# Reshaping a nanobody against a Roadblock/LAMTOR2 domain

The surface covered by this nanobody combined helices, strands and loops, with hydrophobic side chains lying among acidic ones. It belonged to a Roadblock/LAMTOR2 domain-containing protein from a Myxococcales bacterium, and the sequence used may be just one domain of that protein. Every structure and outcome here was computed, and none was measured in a lab.

Target: MTTHDRRQHRSDDPLVALHYQLATARARENLDAMVLADGSGIVVAGAGSWAVCEEIAAYAPLLAESDPAPVSTRISELRDAVLVQPLAYSDGPVFLCARGEASHAAIASTAEGIVRILRAA

Starting nanobody: QVQLQESGGGLVQAGGSLRLSCAASGSLSGLPRMGWYRQAPGKQRELVAAIGSSGFTLYANSVKGRFTISRDNAANTVYLQMNSLKPEDTAVYYCNVIIRRGLLRHSDYWGQGTQVTVSS

Residues are numbered sequentially along each chain, without an antibody numbering scheme. At the start, the binder's CDR1 loop rested on target Ile42, and CDR2 lay along the helix carrying target Trp50, Glu54 and Ala58. CDR3 reached target Asp38 and a hydrophobic patch including Leu15, Val44, Tyr89 and Leu118.

A script chose the replacements, which always refer to binder residues. Each variant was built on, and compared with, the best design so far, called the parent sequence.

## Arg33→Lys and Gly52→Ala

The binder with Arg33→Lys and Gly52→Ala was predicted to bind far more weakly than the parent sequence. In CDR1, Arg33 had lain against target Ile42 and hydrogen-bonded to the backbone of target Gly41. In CDR2, Gly52 had just grazed target Glu54.

The variant could not be placed reliably on the target. Lysine keeps the charge but lacks arginine's flat guanidinium group, and alanine adds a methyl where space may be short. Either could have been responsible.

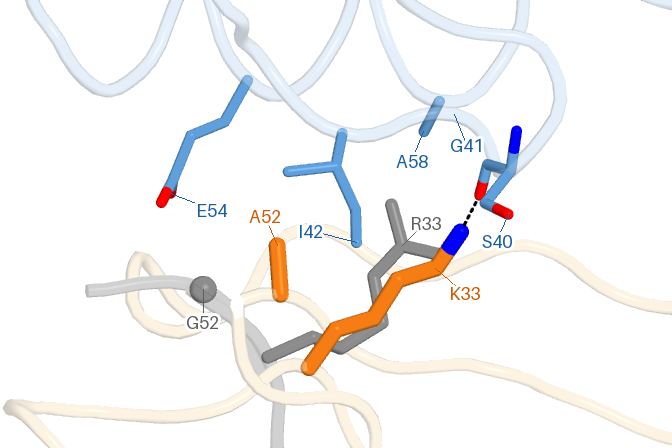
Arg33→Lys and Gly52→Ala near target Gly41, Ile42 and Glu54, with old side chains in gray, new ones in orange and target residues in blue. Only one of the repeated predictions is pictured each time, with dashes for its possible hydrogen bonds; the text counts only contacts that most of the models share.

## Met34→Glu and Ser107→Thr

For Met34→Glu with Ser107→Thr, the computed result was a gain in binding over the parent sequence. Neither position 34 in CDR1 nor position 107 in CDR3 touched the target consistently, before or after, and binder Leu103 even lost contact with target Val44. The contacts therefore did not explain the gain, though an effect on loop shape is possible. Both replacements were carried forward.

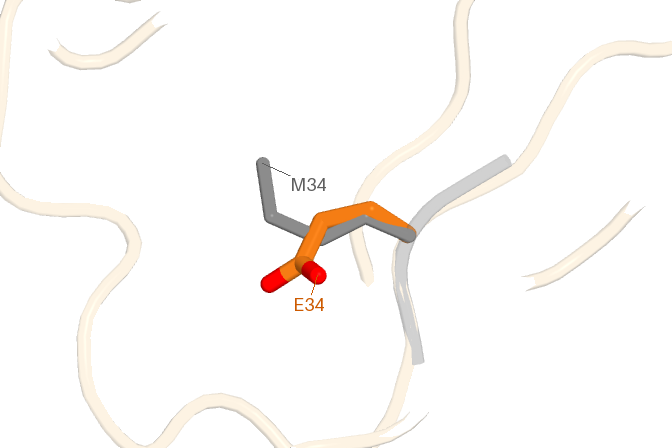
Met34→Glu, with no target residue close enough to be drawn.

## Pro32→Tyr and Arg33→Glu

Pro32→Tyr with Arg33→Glu sharply weakened predicted binding. Both original CDR1 residues had leaned on target Ile42, and Arg33 had donated hydrogen bonds to the backbone of target Ser40 and Gly41. No dependable bound structure emerged. Glutamate cannot act as a donor to backbone carbonyls and may be repelled by this acidic site, although the bulky tyrosine could also have contributed.

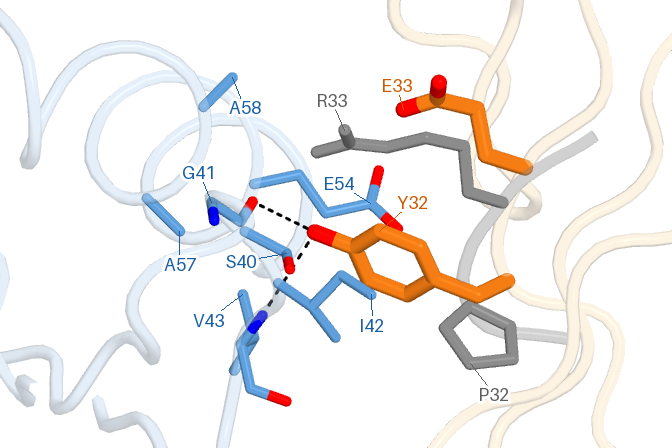
Pro32→Tyr and Arg33→Glu beside target Ser40, Gly41 and Ile42.

## Pro32→Leu and His106→Lys

The prediction for Pro32→Leu with His106→Lys was a gain in binding. Leu32 packed against target Ile42, as proline had. In CDR3, His106 had hydrogen-bonded to target Asp38 and Ser40 in the starting design but only brushed them in the parent sequence. Lys106 formed a salt bridge with Asp38, hydrogen-bonded to Ser40 and lay against Ile42.

Lysine plausibly suited this spot because its carbon chain can cover a hydrophobic residue while its charged tip reaches an acid, but its effect was not separated from leucine's. Elsewhere, binder Arg100 gained a hydrogen bond to the backbone of target Val44, binder Leu103 reached target Leu118, and binder Arg33 lost its bond to target Gly41. This variant became the parent sequence.

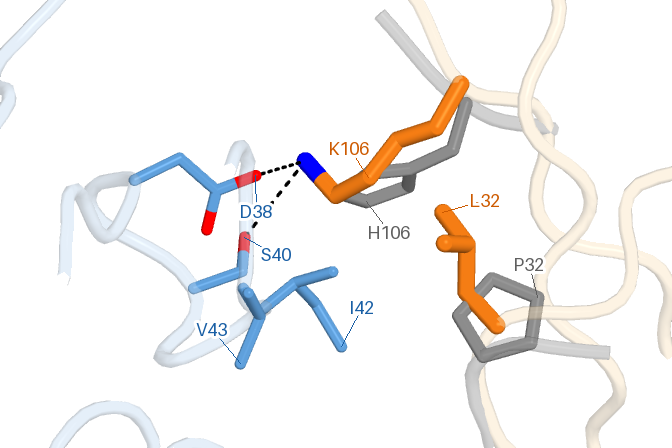
Pro32→Leu and His106→Lys with target Asp38, Ser40 and Ile42.

## Arg33→Ser and Ser54→Asp

The short version for Arg33→Ser with Ser54→Asp: likely much worse binding. Arg33 had covered target Ile42. In CDR2, Ser54 had nestled against target Trp50 and Ala51, hydrogen-bonding to target Glu54 through both backbone and side chain. The variant's position on the target was unresolved. Serine was probably too short to cover Ile42, and aspartate would have swapped a hydrogen-bond donor for a negative charge beside a glutamate.

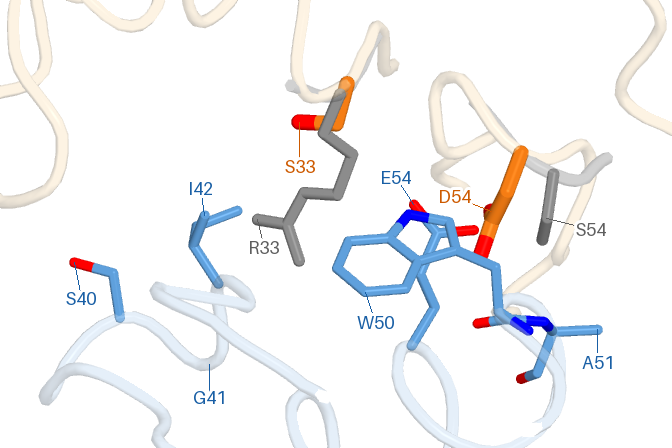
Arg33→Ser and Ser54→Asp laid onto the earlier design's pose, near target Ile42, Trp50, Ala51 and Glu54.

## Ser53→Thr and Arg101→Val

The binder with Ser53→Thr and Arg101→Val was predicted to bind more strongly than the parent sequence. In CDR2, Thr53 kept serine's hydrogen bond to target Trp50 and its backbone bond to target Glu54. Position 101 in CDR3 had no lasting target contact as either residue.

The unchanged contacts left the gain unexplained. Both new residues are branched close to the backbone, which might have steadied their loops, and both joined the parent sequence.

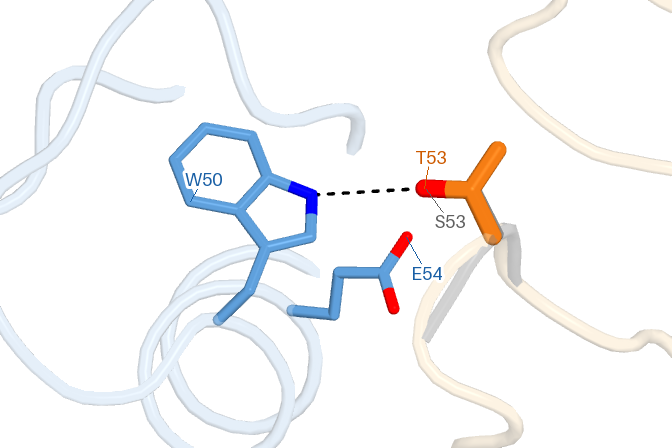
Ser53→Thr beside target Trp50 and Glu54.

## Gly52→Glu and Leu104→Arg

For Gly52→Glu with Leu104→Arg, the computed result was a large loss of binding. Gly52 had sat at the edge of target Glu54, while Leu104 in CDR3 had packed among target Val44, Tyr89 and Leu118. No trustworthy arrangement of the complex was found. Each replacement brought a potentially costly charge, one next to an acid and the other into a hydrophobic patch.

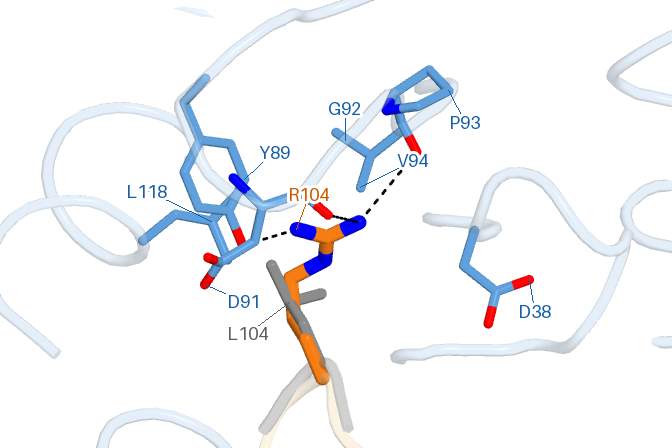
Leu104→Arg among target residues including Tyr89, Val94 and Leu118.

## Phe56→Ile and Leu104→Phe

Phe56→Ile with Leu104→Phe greatly weakened predicted binding. In CDR2, Phe56 had spanned target Glu54, Glu55 and Ala58, and isoleucine reached only the glutamates. Phe104 kept leucine's partners and added target Asp38 and Val94.

Binder Arg33 and Thr53 gained hydrogen bonds, but binder Arg100 lost target Leu15 and Val44, and binder Leu103 lost target Leu118. The larger ring at 104 may have displaced its CDR3 neighbors, so touching more of the target at one position need not help the whole loop.

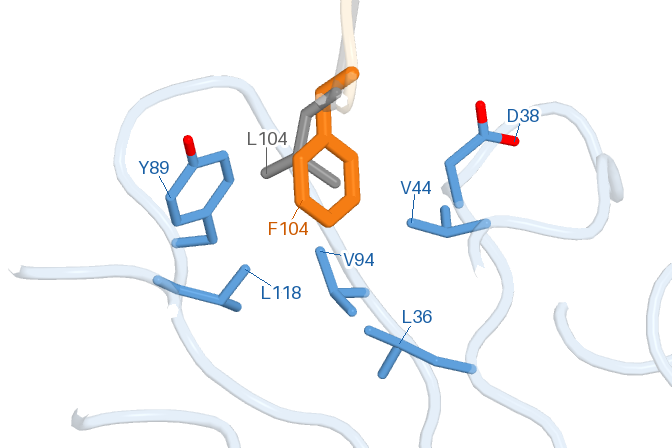
Leu104→Phe with target Asp38, Val44, Tyr89, Val94 and Leu118.

## Gly52→Leu and Thr107→Ser

The prediction for Gly52→Leu with Thr107→Ser was a large loss of binding. Leu52 pressed against target Glu54, which glycine had scarcely met, while position 107 stayed out of steady contact.

Binder Thr53 and Leu58 picked up contacts, but Phe56 lost target Glu54, Arg100 lost target Leu15, and Lys106 lost its hydrogen bond to target Ser40. A side chain at 52 may have nudged the whole binder, although undoing the earlier replacement at 107 could also have mattered.

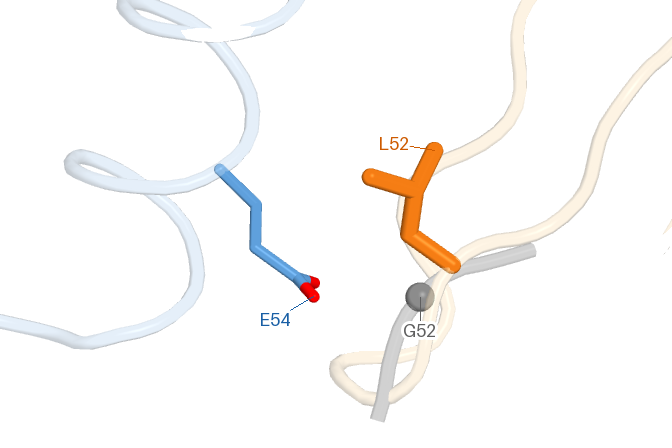
Gly52→Leu next to target Glu54.

## Thr53→Asn and Phe56→Tyr

The short version for Thr53→Asn with Phe56→Tyr: likely much worse binding. Asn53 kept the backbone bond to target Glu54 but lost the hydrogen bond to target Trp50, which both serine and threonine had made. Tyr56 packed on target Glu54 and Glu55 but missed Ala58. A short hydroxyl side chain seemed to suit 53, and an aromatic ring alone did not preserve the fit at 56.

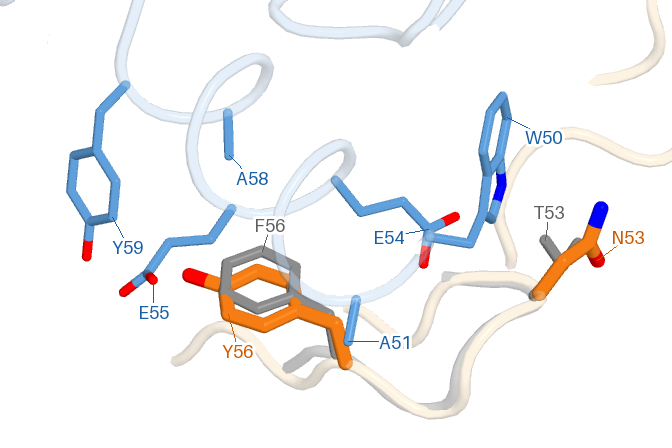
Thr53→Asn and Phe56→Tyr along target Trp50, Glu54, Glu55 and Ala58.

## Ser54→Glu and Phe56→Leu

The binder with Ser54→Glu and Phe56→Leu was predicted to bind far more weakly than the parent sequence. Both original residues had gripped the target helix, serine by hydrogen bonding and phenylalanine by packing, and the variant had no reliable binding geometry. As with aspartate earlier, an acid at binder position 54 would have faced the target's own Glu54, making repulsion a plausible cause.

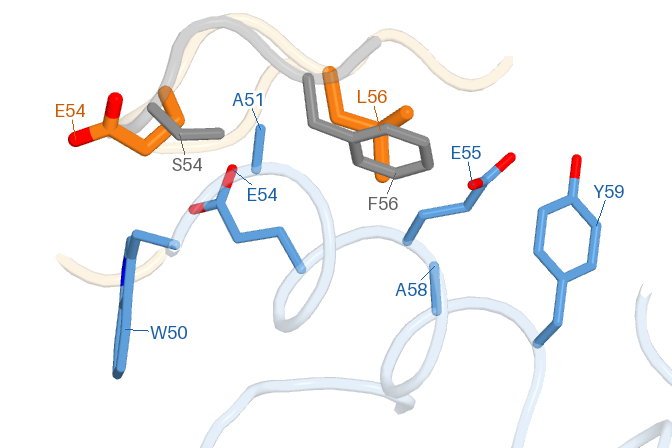
Ser54→Glu and Phe56→Leu near target Trp50, Ala51, Glu54, Glu55 and Ala58.

## Phe56→Met and Leu58→Gly

For Phe56→Met with Leu58→Gly, the computed result was a large loss of binding. Met56 retained target Glu54 and Glu55 but not Ala58. Binder Leu58, also in CDR2, had rested on target Tyr59, and glycine left no side chain to do so. Binder Thr53 gained a hydrogen bond to target Glu54, which apparently could not offset the reduced hydrophobic cover on this helix.

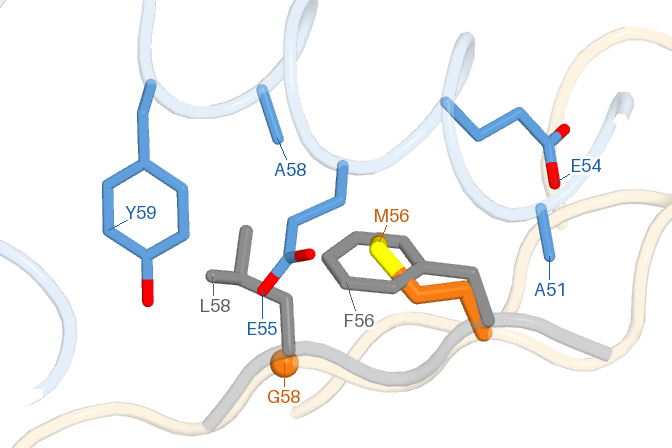
Phe56→Met and Leu58→Gly facing target Glu54, Glu55, Ala58 and Tyr59.

## Ser54→Thr and Arg100→Met

Ser54→Thr with Arg100→Met sharply weakened predicted binding. Thr54 preserved serine's contacts and added packing on target Glu54, to which binder Thr53 also gained a hydrogen bond. Met100, however, lost arginine's packing on target Leu15 and its bond to the backbone of target Val44. Methionine's side chain cannot donate a hydrogen bond, so position 100 was the likelier cause, though crowding by threonine was not ruled out.

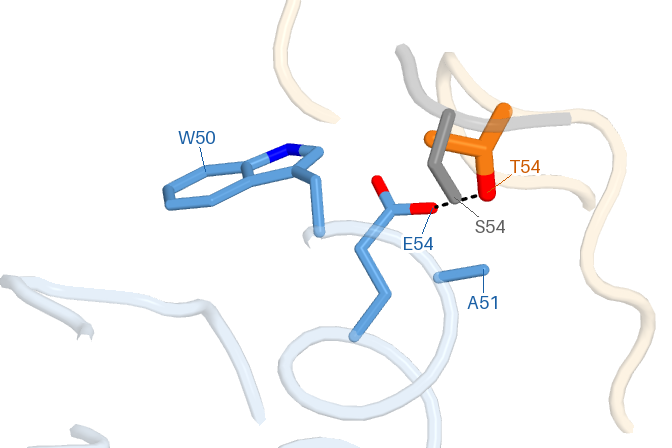
Ser54→Thr beside target Trp50, Ala51 and Glu54.

## Ser54→Gly and Phe56→Leu

The prediction for Ser54→Gly with Phe56→Leu was a loss of binding. Gly54 kept the backbone bond to target Glu54 but gave up serine's side-chain bond and its packing on target Trp50 and Ala51. Leu56 packed on target Glu54 and Glu55 and added a backbone bond to Glu54. It missed target Ala58, which binder Leu58 now touched.

The same Leu56 had fared much worse alongside glutamate at 54, suggesting that removing the serine side chain cost less than substituting a larger, acidic one.

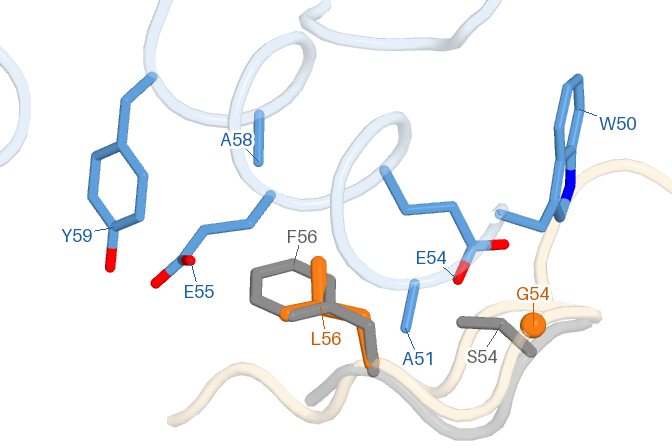
Ser54→Gly and Phe56→Leu with target Trp50, Ala51, Glu54, Glu55 and Ala58.

## Gly52→Arg and Ser54→Lys

The short version for Gly52→Arg with Ser54→Lys: likely much worse binding. Glycine and serine had both sat by target Glu54, where positive charges might seem attractive, yet the variant could not be positioned with any certainty. The long side chains probably did not fit where CDR2 hugged the helix, and lysine would also have removed serine's hydroxyl.

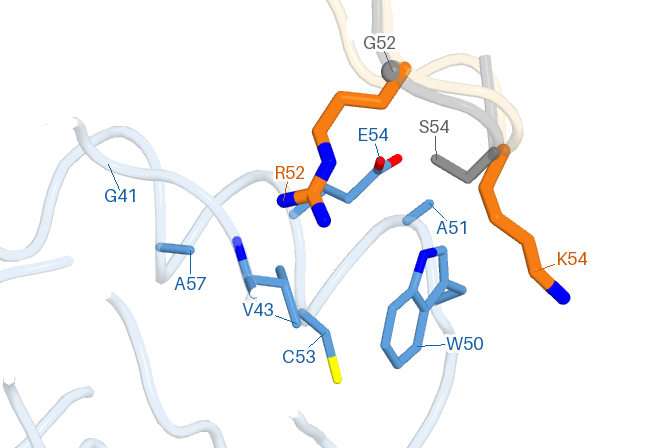
Gly52→Arg and Ser54→Lys laid onto the earlier design's pose, near target Trp50, Ala51 and Glu54.

## What this target wants from a binder

The best design carried Pro32→Leu, Met34→Glu, Ser53→Thr, Arg101→Val, His106→Lys and Ser107→Thr. It was predicted to bind far better than the starting nanobody, with a confidently modelled interface.

Final nanobody: QVQLQESGGGLVQAGGSLRLSCAASGSLSGLLREGWYRQAPGKQRELVAAIGTSGFTLYANSVKGRFTISRDNAANTVYLQMNSLKPEDTAVYYCNVIIRVGLLRKTDYWGQGTQVTVSS

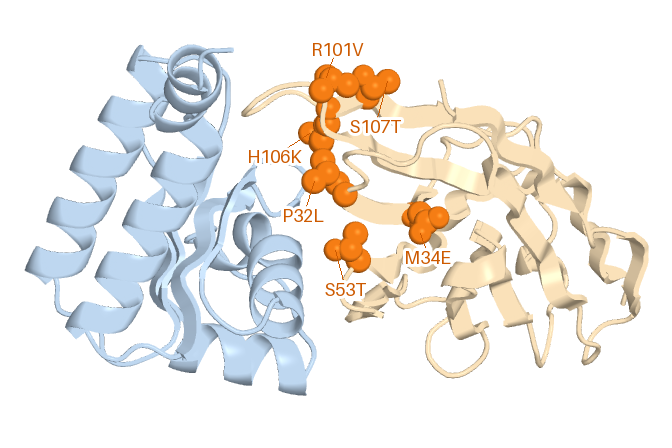
The final complex, with the target in pale blue, the binder in pale orange and side chains that differ from the start as orange spheres.

Because the replacements came in pairs, preferences at individual positions remain inferences. Along the target's Trp50 to Tyr59 helix, the predictions favor a compact CDR2, with glycine at 52 and small hydroxyl side chains, Thr53 and Ser54, to hydrogen-bond with target Trp50 and Glu54. Beside them they favor binder Phe56, the only residue tried there that reached target Ala58, and binder Leu58 against target Tyr59.

Around target Ile42, they favor binder Leu32 and Arg33 for packing, with Lys106 reaching target Asp38 and Ser40. On the hydrophobic patch, they favor binder Leu103 against target Pro14, Leu15, Leu18 and Leu118, and binder Leu104 against target Val44, Tyr89 and Leu118. Binder Arg100 supports these by packing on target Leu15 and bonding to the backbone of Val44. Binder Glu34, Val101 and Thr107 came with predicted gains but had no clear interface role.

The predictions argue against any side chain at binder position 52, a charge at 54, a charged or bulkier residue at 104, and giving up Arg33, Phe56 or Arg100. On this surface, they favor close-fitting side chains that leave their neighbors' contacts intact.